# Reading an antibody interface, swap by swap

The target was a STAS-like domain-containing protein from Pasteurella multocida, possibly a single domain of it. The binder was an antibody Fv, made of heavy chain (HC) and light chain (LC) variable domains.

Target sequence: MKRKQMTNEIKIYVKDFSDDPFGRDDNDGPFNGDKFRREYLSDAFKKFDKIIVDFDGLQAFPGTSFIGSAFVGLMTIDKIPYQTILSKLEVLPKDSVYPETVKIILNTQRHLTIGRL

Starting binder: VH: DVQLQESGPSLVKPSQTLSLTCSVTGDPGRALKVSWIRKFPGNRLEYMGYVTPFGKTYYNPSLKSRISITRDTSKNQYYLDLNSVTTEDTATYYCANFNRGYWGQGTLVTVSA VL: DIVLTQSPATLSVTPGNSVSLSCRASQSIGKYLHWYQQKSHESPRLLIKFGKKLMSGIPSRFSGSGSGTDFTLSINSVETEDFGMYFCQQRTATPYTFGGGTKLEIK

Predicted structure:
Amino acid sequence: MKRKQMTNEIKIYVKDFSDDPFGRDDNDGPFNGDKFRREYLSDAFKKFDKIIVDFDGLQAFPGTSFIGSAFVGLMTIDKIPYQTILSKLEVLPKDSVYPETVKIILNTQRHLTIGRL
Amino acid sequence: DVQLQESGPSLVKPSQTLSLTCSVTGDPGRALKVSWIRKFPGNRLEYMGYVTPFGKTYYNPSLKSRISITRDTSKNQYYLDLNSVTTEDTATYYCANFNRGYWGQGTLVTVSA
Amino acid sequence: DIVLTQSPATLSVTPGNSVSLSCRASQSIGKYLHWYQQKSHESPRLLIKFGKKLMSGIPSRFSGSGSGTDFTLSINSVETEDFGMYFCQQRTATPYTFGGGTKLEIK
């Protein structure tokens, strides 16, 4: 039996960061999207082939400012190409608004990394 | 559910390094931010620091030159090293994730000649 | 460092009566306060997060209130299992400091 190349993957639960995350940066509160990116996402995308981000169990929708700061910041601050983010990222729960919301926000802002092609 | 458990020596001599392990079980592959806390005789709790799932750290300035917090994700283990201990470092040591309320059972470390 | 001052240091109560425990912060911490119970020889148990969110499995006789600098943990109709130490912790800024504790004991 040929051993399949194992995908190096990590699962990140947003509720482990905060079950009530909100805002863009430290001016908005201590559990903001920039901090989630810095503490969890930035290094995950550098070190793993697959990153699963699971939004289950939050008290409320964290807002598009949180999602934008967390995920668009991967392109604008961490300089990770849009296609690399798409290829590595899976967003859960699949039956929630989160996969489509993250995809739309990333796609709408994809031009922010075009100068790096 | 996630469980945390501290392990290491219960007795350390002054000037030595106190070294503890936090083992995480119950949800392998989960990316946890782990903090270390100690409780002194007399019930005072001190926040020592944390490590992110990816190795970024914070150390309480009161301990900054003596403390190191690291992790081994392949073993799902987190480590505390406290250098140059004195009898004032005698405490019960805990590892925790504060957002979920996961705490280890704690381990008493006595620093004595 | 943000200092949390808990009062009273000791609170004696007859089971069945209600009590309130105070935690005061040296500067505003918004809602970002946790309450813990710690019984002898046990690890801390998270009761309340973010000032007022009761954790799953915690009896409804526990409640939290307050924001900014003044926070209260209330226990309605204290039971014998409630005796022990109570700590607050702020989660706004590192170091994530703790209060000095309130000992709840039988009168």

Numbering runs sequentially along each chain, without an antibody numbering scheme. Binder residues carry HC or LC, and residues with neither belong to the target. All structures and outcomes here were computed, so they are plausible predictions that no experiment has verified.

## The site

In the starting design, the HC covered a strand bearing I10 and Y13, a helical turn with K15 and D16, and a helix running through E39, Y40, D43 and A44. HC F54 lay in a largely hydrophobic patch between the strand and that helix. The LC faced loops carrying the acidic pair D19 and D20, along with P30, F31 and Q59. Basic side chains on both chains met the target's carboxylates.

## HC R30D

The HC R30D candidate was predicted to bind far less avidly than the starting design. In CDR-H1, HC R30 had rested against Y13 and formed a salt bridge with D16, despite the like charge of K15 nearby. With aspartate there, the complex could not be placed reliably. The shorter, acidic side chain probably forfeited the salt bridge and may have repelled D16.

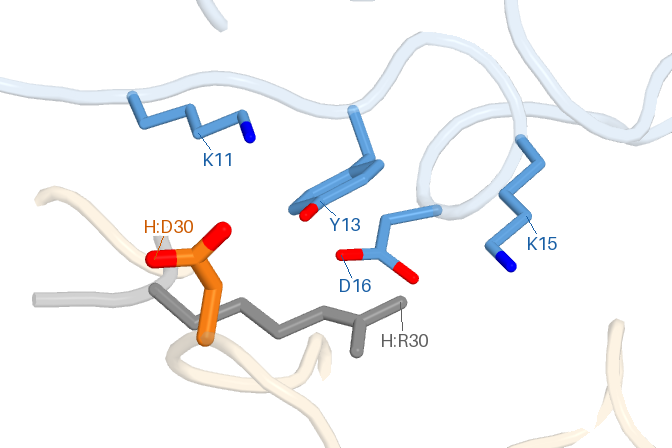
HC R30D near target K11, Y13, K15 and D16, with the old side chain gray, the new one orange and the target's residues blue. Here and below, any dashes link polar atoms that lie close in one sampled model; some don't hold up in repeat predictions, and the text doesn't count them.

## HC K33I, HC K56Y and LC Y32F

Together, these swaps likely disfavored complex formation by a wide margin. HC K33 in CDR-H1 had paired with E39, HC K56 in CDR-H2 with D43, and LC Y32 in CDR-L1 had lain against P30 and F31. The candidate had no dependable binding arrangement. Removing positive charges opposite an acidic helix was a plausible cause, but no swap could be blamed individually.

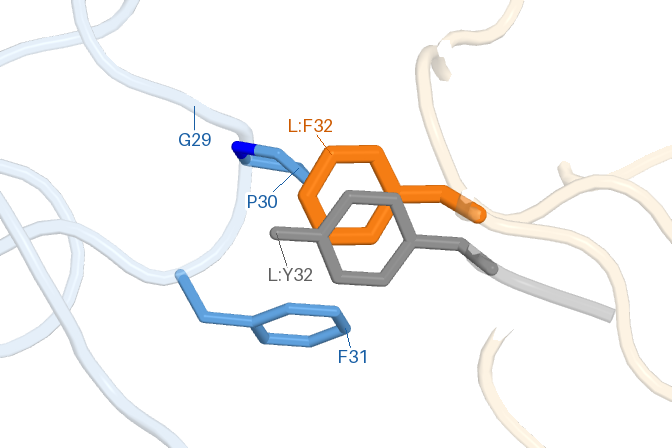
LC Y32F beside target G29, P30 and F31.

## HC F54M, LC K31H and LC F50V

In predicted binding, this candidate was a large regression from the starting design. HC F54 in CDR-H2 had nestled among I10, Y40, D43, A44 and F48, with its backbone hydrogen-bonded to K47. LC K31 in CDR-L1 had formed a salt bridge with D20, and LC F50 in CDR-L2 had touched D20 and F31.

No trustworthy complex emerged after the swaps. Methionine and valine lack a ring's broad face, and histidine is mostly neutral, so any of the three could have contributed.

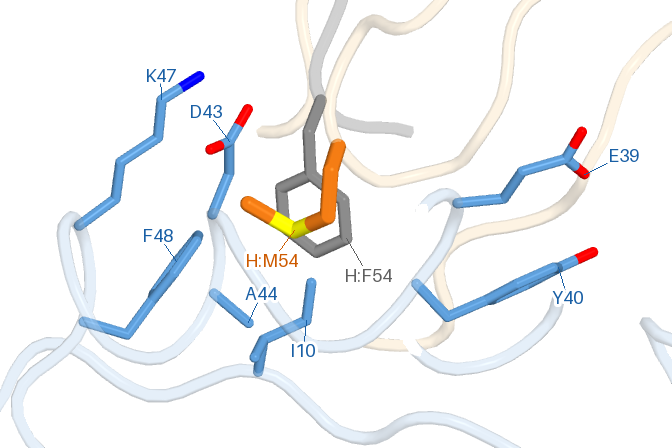
HC F54M among target I10, E39, Y40, D43, A44, K47 and F48.

## HC R30F

The HC R30F candidate was expected to bind less avidly than the starting design. Phenylalanine kept the Y13 contact and reached K11, but gave up the salt bridge with D16. Elsewhere, HC L32 lost touch with D16, HC T52 with E39, and HC R100 with K15. Taken with the aspartate result, this suggested that the positive charge at HC position 30 helped hold the starting arrangement.

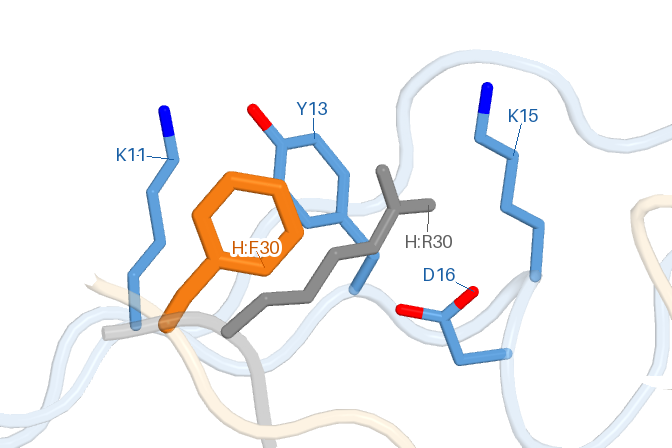
HC R30F near target K11, Y13, K15 and D16.

## HC K33R

This swap likely made complex formation less favorable. Arginine preserved the lysine's salt bridge with E39, while HC R30 gained a contact with D16 and HC K56 a hydrogen bond to the backbone of R38. The contacts did not explain the decline, but keeping the charge was evidently not enough.

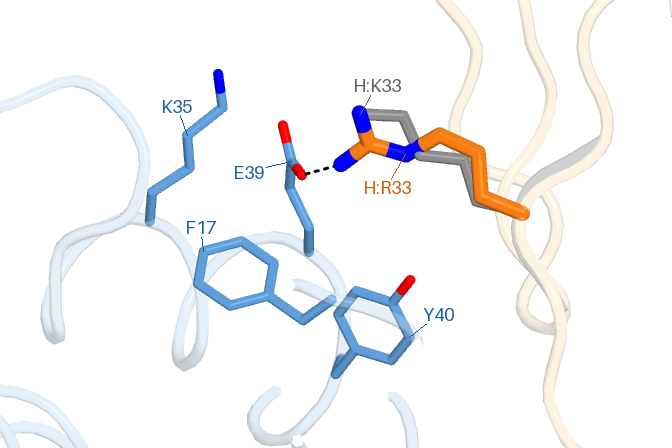
HC K33R with target F17, K35, E39 and Y40.

## HC D27Y

HC D27Y brought essentially no change in predicted binding. The aspartate in CDR-H1 had only grazed Y13, whereas tyrosine reached D16 with a hydrogen bond. At the edge of an interface, such a bond may merely replace one made with water.

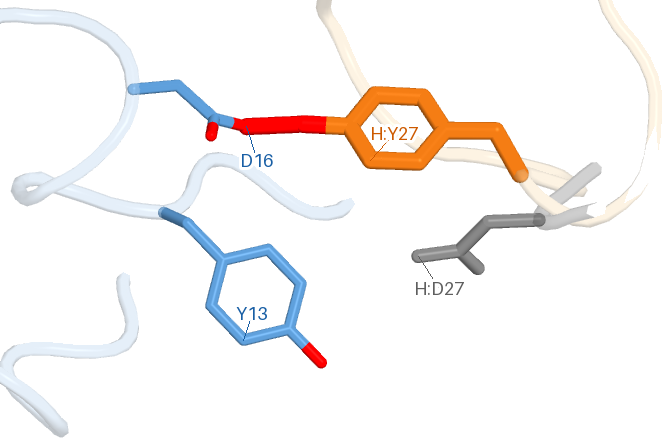
HC D27Y near target Y13 and D16.

## LC Y96R

The LC Y96R candidate was predicted to bind less tightly than the starting design. Tyrosine in CDR-L3 had made only glancing contact with K35, and arginine placed a positive charge close to that lysine. Repulsion probably outweighed a new backbone hydrogen bond between HC G29 and K11. A site rich in acids can still have basic corners.

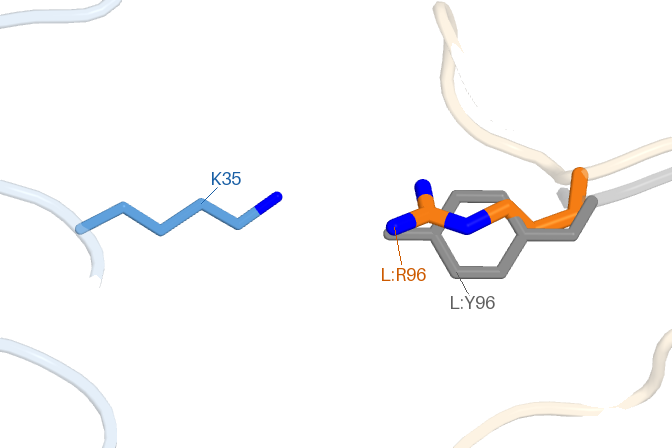
LC Y96R beside target K35.

## HC D27E

This swap likely left complex formation about as favorable as before. Glutamate, a methylene longer than aspartate, turned a faint contact with Y13 into a hydrogen bond. As with tyrosine here, the extra bond brought no evident benefit, suggesting a tolerant, peripheral position.

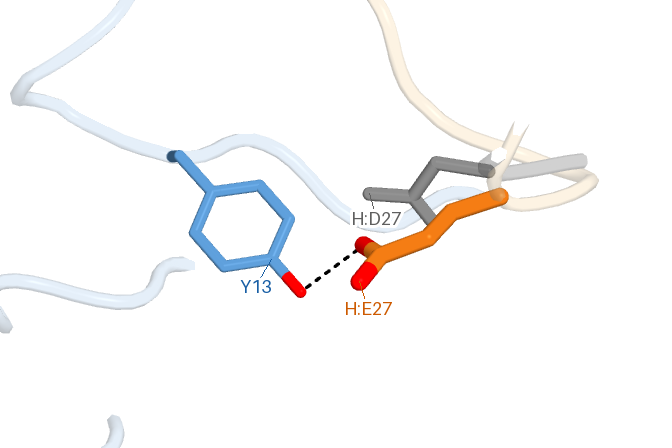
HC D27E beside target Y13.

## HC N99R

HC N99R was a severe step back in modelled binding. In CDR-H3, the asparagine had hydrogen-bonded to the backbone of K15 and fitted against D16 and S18. With arginine, the binder found no reliable position on the target. A compact amide suits close approach to a backbone, and the long, charged replacement may not have fitted.

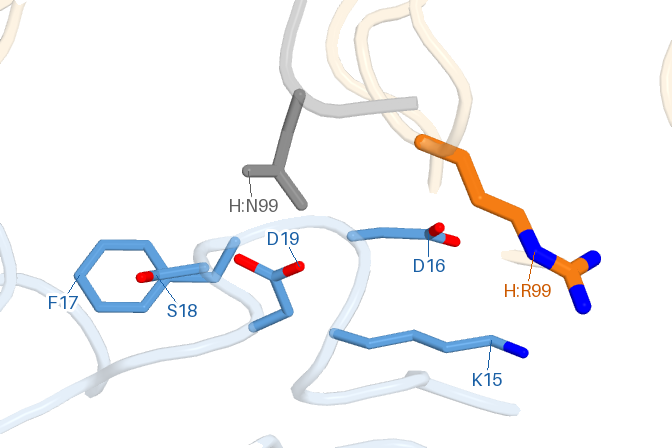
HC N99R near target K15, D16, F17, S18 and D19, with the variant laid onto the earlier design's pose.

## HC T52A

The HC T52A candidate was expected to bind more avidly than the starting design. Alanine in CDR-H2 still touched E39, as threonine had. HC Y50 now met E39 too, and HC F54 reached I12, although HC A31 lost contact with I10, HC L32 with D16, and HC R100 with K15. Trimming a branched side chain may have let the loop settle against the helix. This candidate became the best design so far.

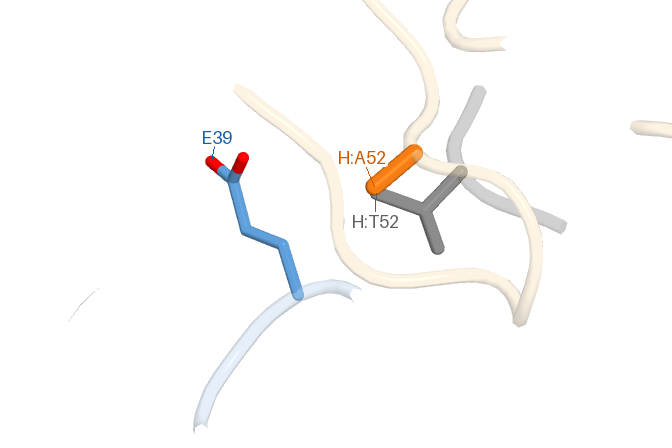
HC T52A beside target E39.

## LC K53R

Added to the HC T52A design, LC K53R likely had little effect on complex formation. Lysine in CDR-L2 had formed a salt bridge with D19, while arginine bridged both D19 and D20 and touched Q59. The cost of stripping water from these charges may have offset the wider pairing. The lysine was kept.

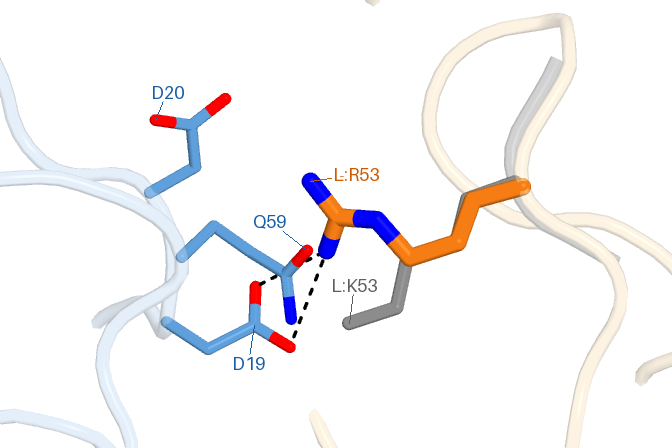
LC K53R with target D19, D20 and Q59.

## HC G29Y, LC Y32T and LC F50Y

In predicted binding, this candidate improved on the best design so far. The binder shifted on the target. HC G29 in CDR-H1 had only brushed I10, whereas tyrosine lay along E9, I10 and K11 and hydrogen-bonded to E9. Threonine at LC position 32 gave up the ring's contacts with P30 and F31 and lightly touched D20. LC Y50 left the phenylalanine's partners, D20 and F31, to sit against D19 and Q59, hydrogen-bonding to the side chain and backbone of D19.

HC A31 regained I10, and HC K33 formed hydrogen bonds with D16 and the backbone of F17. HC R30 lost its Y13 contact and D16 salt bridge, along with its closeness to K15, so its earlier value apparently depended on the old arrangement. This candidate alone could not apportion the credit, and all three swaps were carried forward.

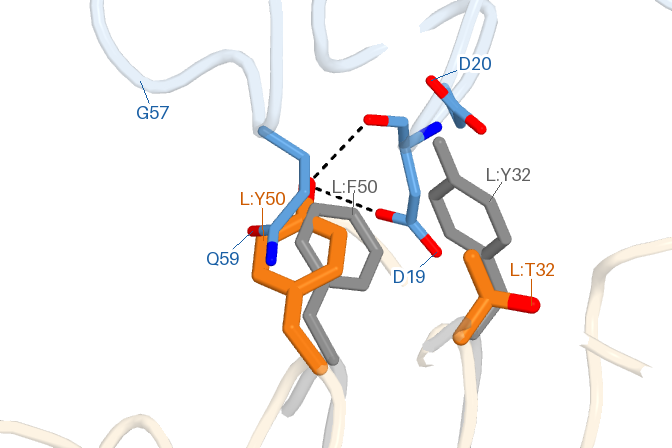
LC F50Y and LC Y32T near target D19, D20, G57 and Q59, with the old binder laid onto the new pose.

## HC L32K, HC A52V and HC R100K

This candidate was predicted to bind far less avidly than the best design so far. HC L32 in CDR-H1 had skimmed D16, and lysine found no lasting partner. Valine at HC position 52 still touched E39 but restored a branched side chain. In CDR-H3, HC R100 had leaned on Y13, whereas lysine sat near the like-charged K15.

HC R30 recovered its links to Y13 and D16, while HC Y29 lost E9 and I10 and gained a backbone hydrogen bond to K11. Crowding, repulsion and the displaced tyrosine were all possible causes, and the swaps were discarded.

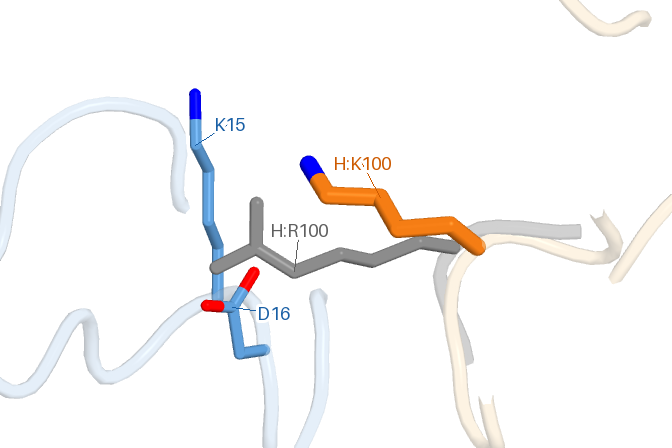
HC R100K near target K15 and D16, with the old binder laid onto the new pose.

## LC Y50F

This reversion likely left complex formation essentially unaffected. Phenylalanine lost the hydrogen bonds to D19 but stayed against D19 and Q59. The ring therefore seemed sufficient, and the earlier three-swap gain probably came from HC G29Y, LC Y32T or both. The best design so far kept its tyrosine.

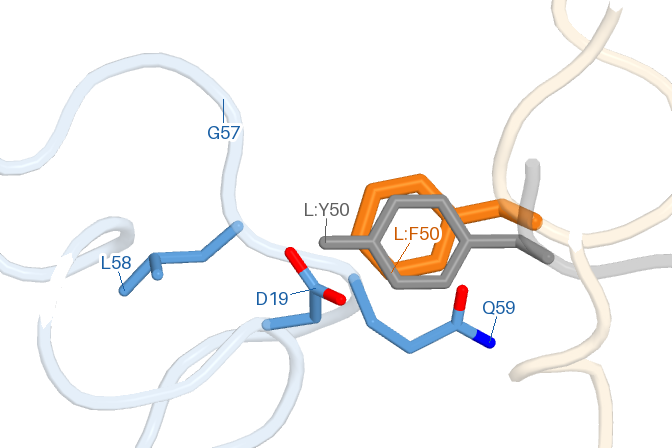
LC Y50F with target D19, G57, L58 and Q59.

## HC A31L

In computed binding, HC A31L fell far below the best design so far. Leucine in CDR-H1 touched I10 as alanine had, but HC K33 and HC N97 both lost their hydrogen bonds to D16. The added bulk may have propped the binder away from the target, disrupting polar contacts elsewhere.

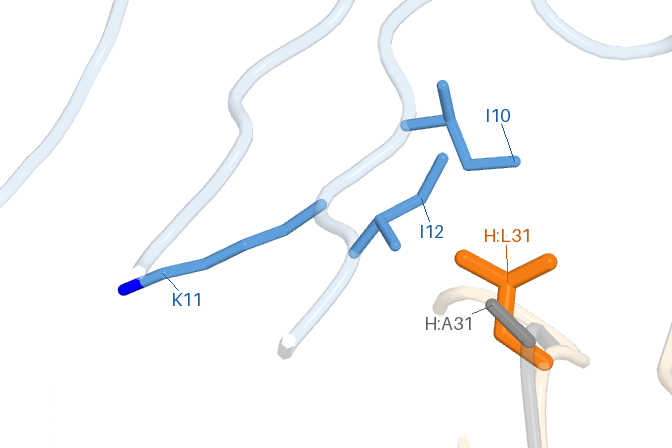
HC A31L beside target I10, K11 and I12.

## LC R91S

The LC R91S candidate was expected to bind more avidly than the best design so far. In the shifted arrangement, this CDR-L3 arginine had formed a salt bridge with D19, and serine made a hydrogen bond to it instead. HC N99 traded its close contacts with K15 and D16 for a hydrogen bond to the D16 backbone and contact with D19. With LC K49 available to pair with D19, a small hydroxyl side chain may have served that carboxylate with less crowding. The swap was kept.

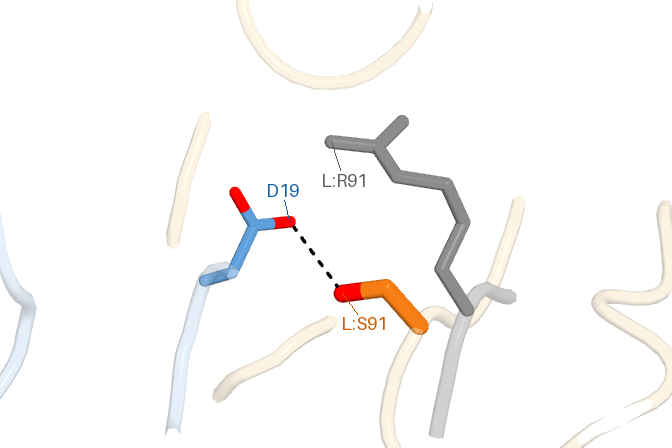
LC R91S beside target D19.

## The final design

The best design overall combined HC G29Y and HC T52A with LC Y32T, LC F50Y and LC R91S. It was predicted to bind far better than the starting design, and its interface was modelled with confidence.

Final binder: VH: DVQLQESGPSLVKPSQTLSLTCSVTGDPYRALKVSWIRKFPGNRLEYMGYVAPFGKTYYNPSLKSRISITRDTSKNQYYLDLNSVTTEDTATYYCANFNRGYWGQGTLVTVSA VL: DIVLTQSPATLSVTPGNSVSLSCRASQSIGKTLHWYQQKSHESPRLLIKYGKKLMSGIPSRFSGSGSGTDFTLSINSVETEDFGMYFCQQSTATPYTFGGGTKLEIK

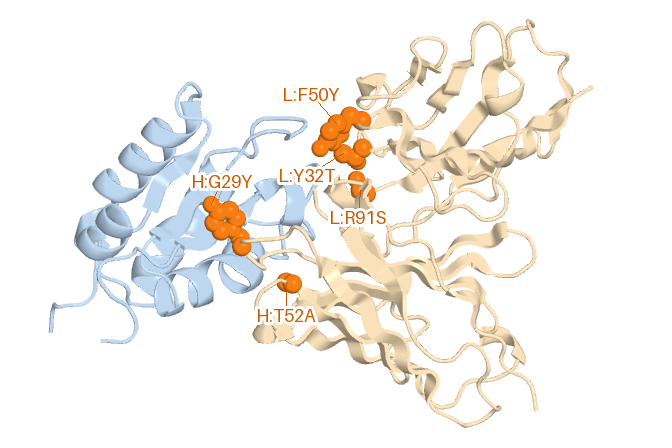
The whole final complex, with the target pale blue, the binder pale orange and the side chains that differ from the start as orange spheres.

## What this target wants from a binder

The predictions favored aromatic rings against the target's strand and helix, with HC Y29 along E9 to K11 and HC F54 among I10, Y40, A44 and F48, though neither was tested alone. Nearby, they favored small side chains, with alanine at HC position 31 against I10 and at HC position 52 beside E39, which HC Y50 engaged by a hydrogen bond.

Around D16, the favored design used lysine at HC position 33 and compact amides at HC N97 and HC N99. D19 was enclosed by a salt bridge from LC K49, hydrogen bonds from LC H34 and LC S91, and a ring at LC position 50, where tyrosine and phenylalanine served about equally. LC T32 met D20, while LC T94 and LC Y96 covered F31.

The predictions argued against bulk at HC position 31, arginine at HC positions 33 and 99, and a positive charge facing K35. Removing HC R30 was costly while it paired with D16. Extra polar contacts from HC position 27 or LC position 53 added little. Overall, the models favored a close fit around the target's acidic residues over simply offering them more positive charge.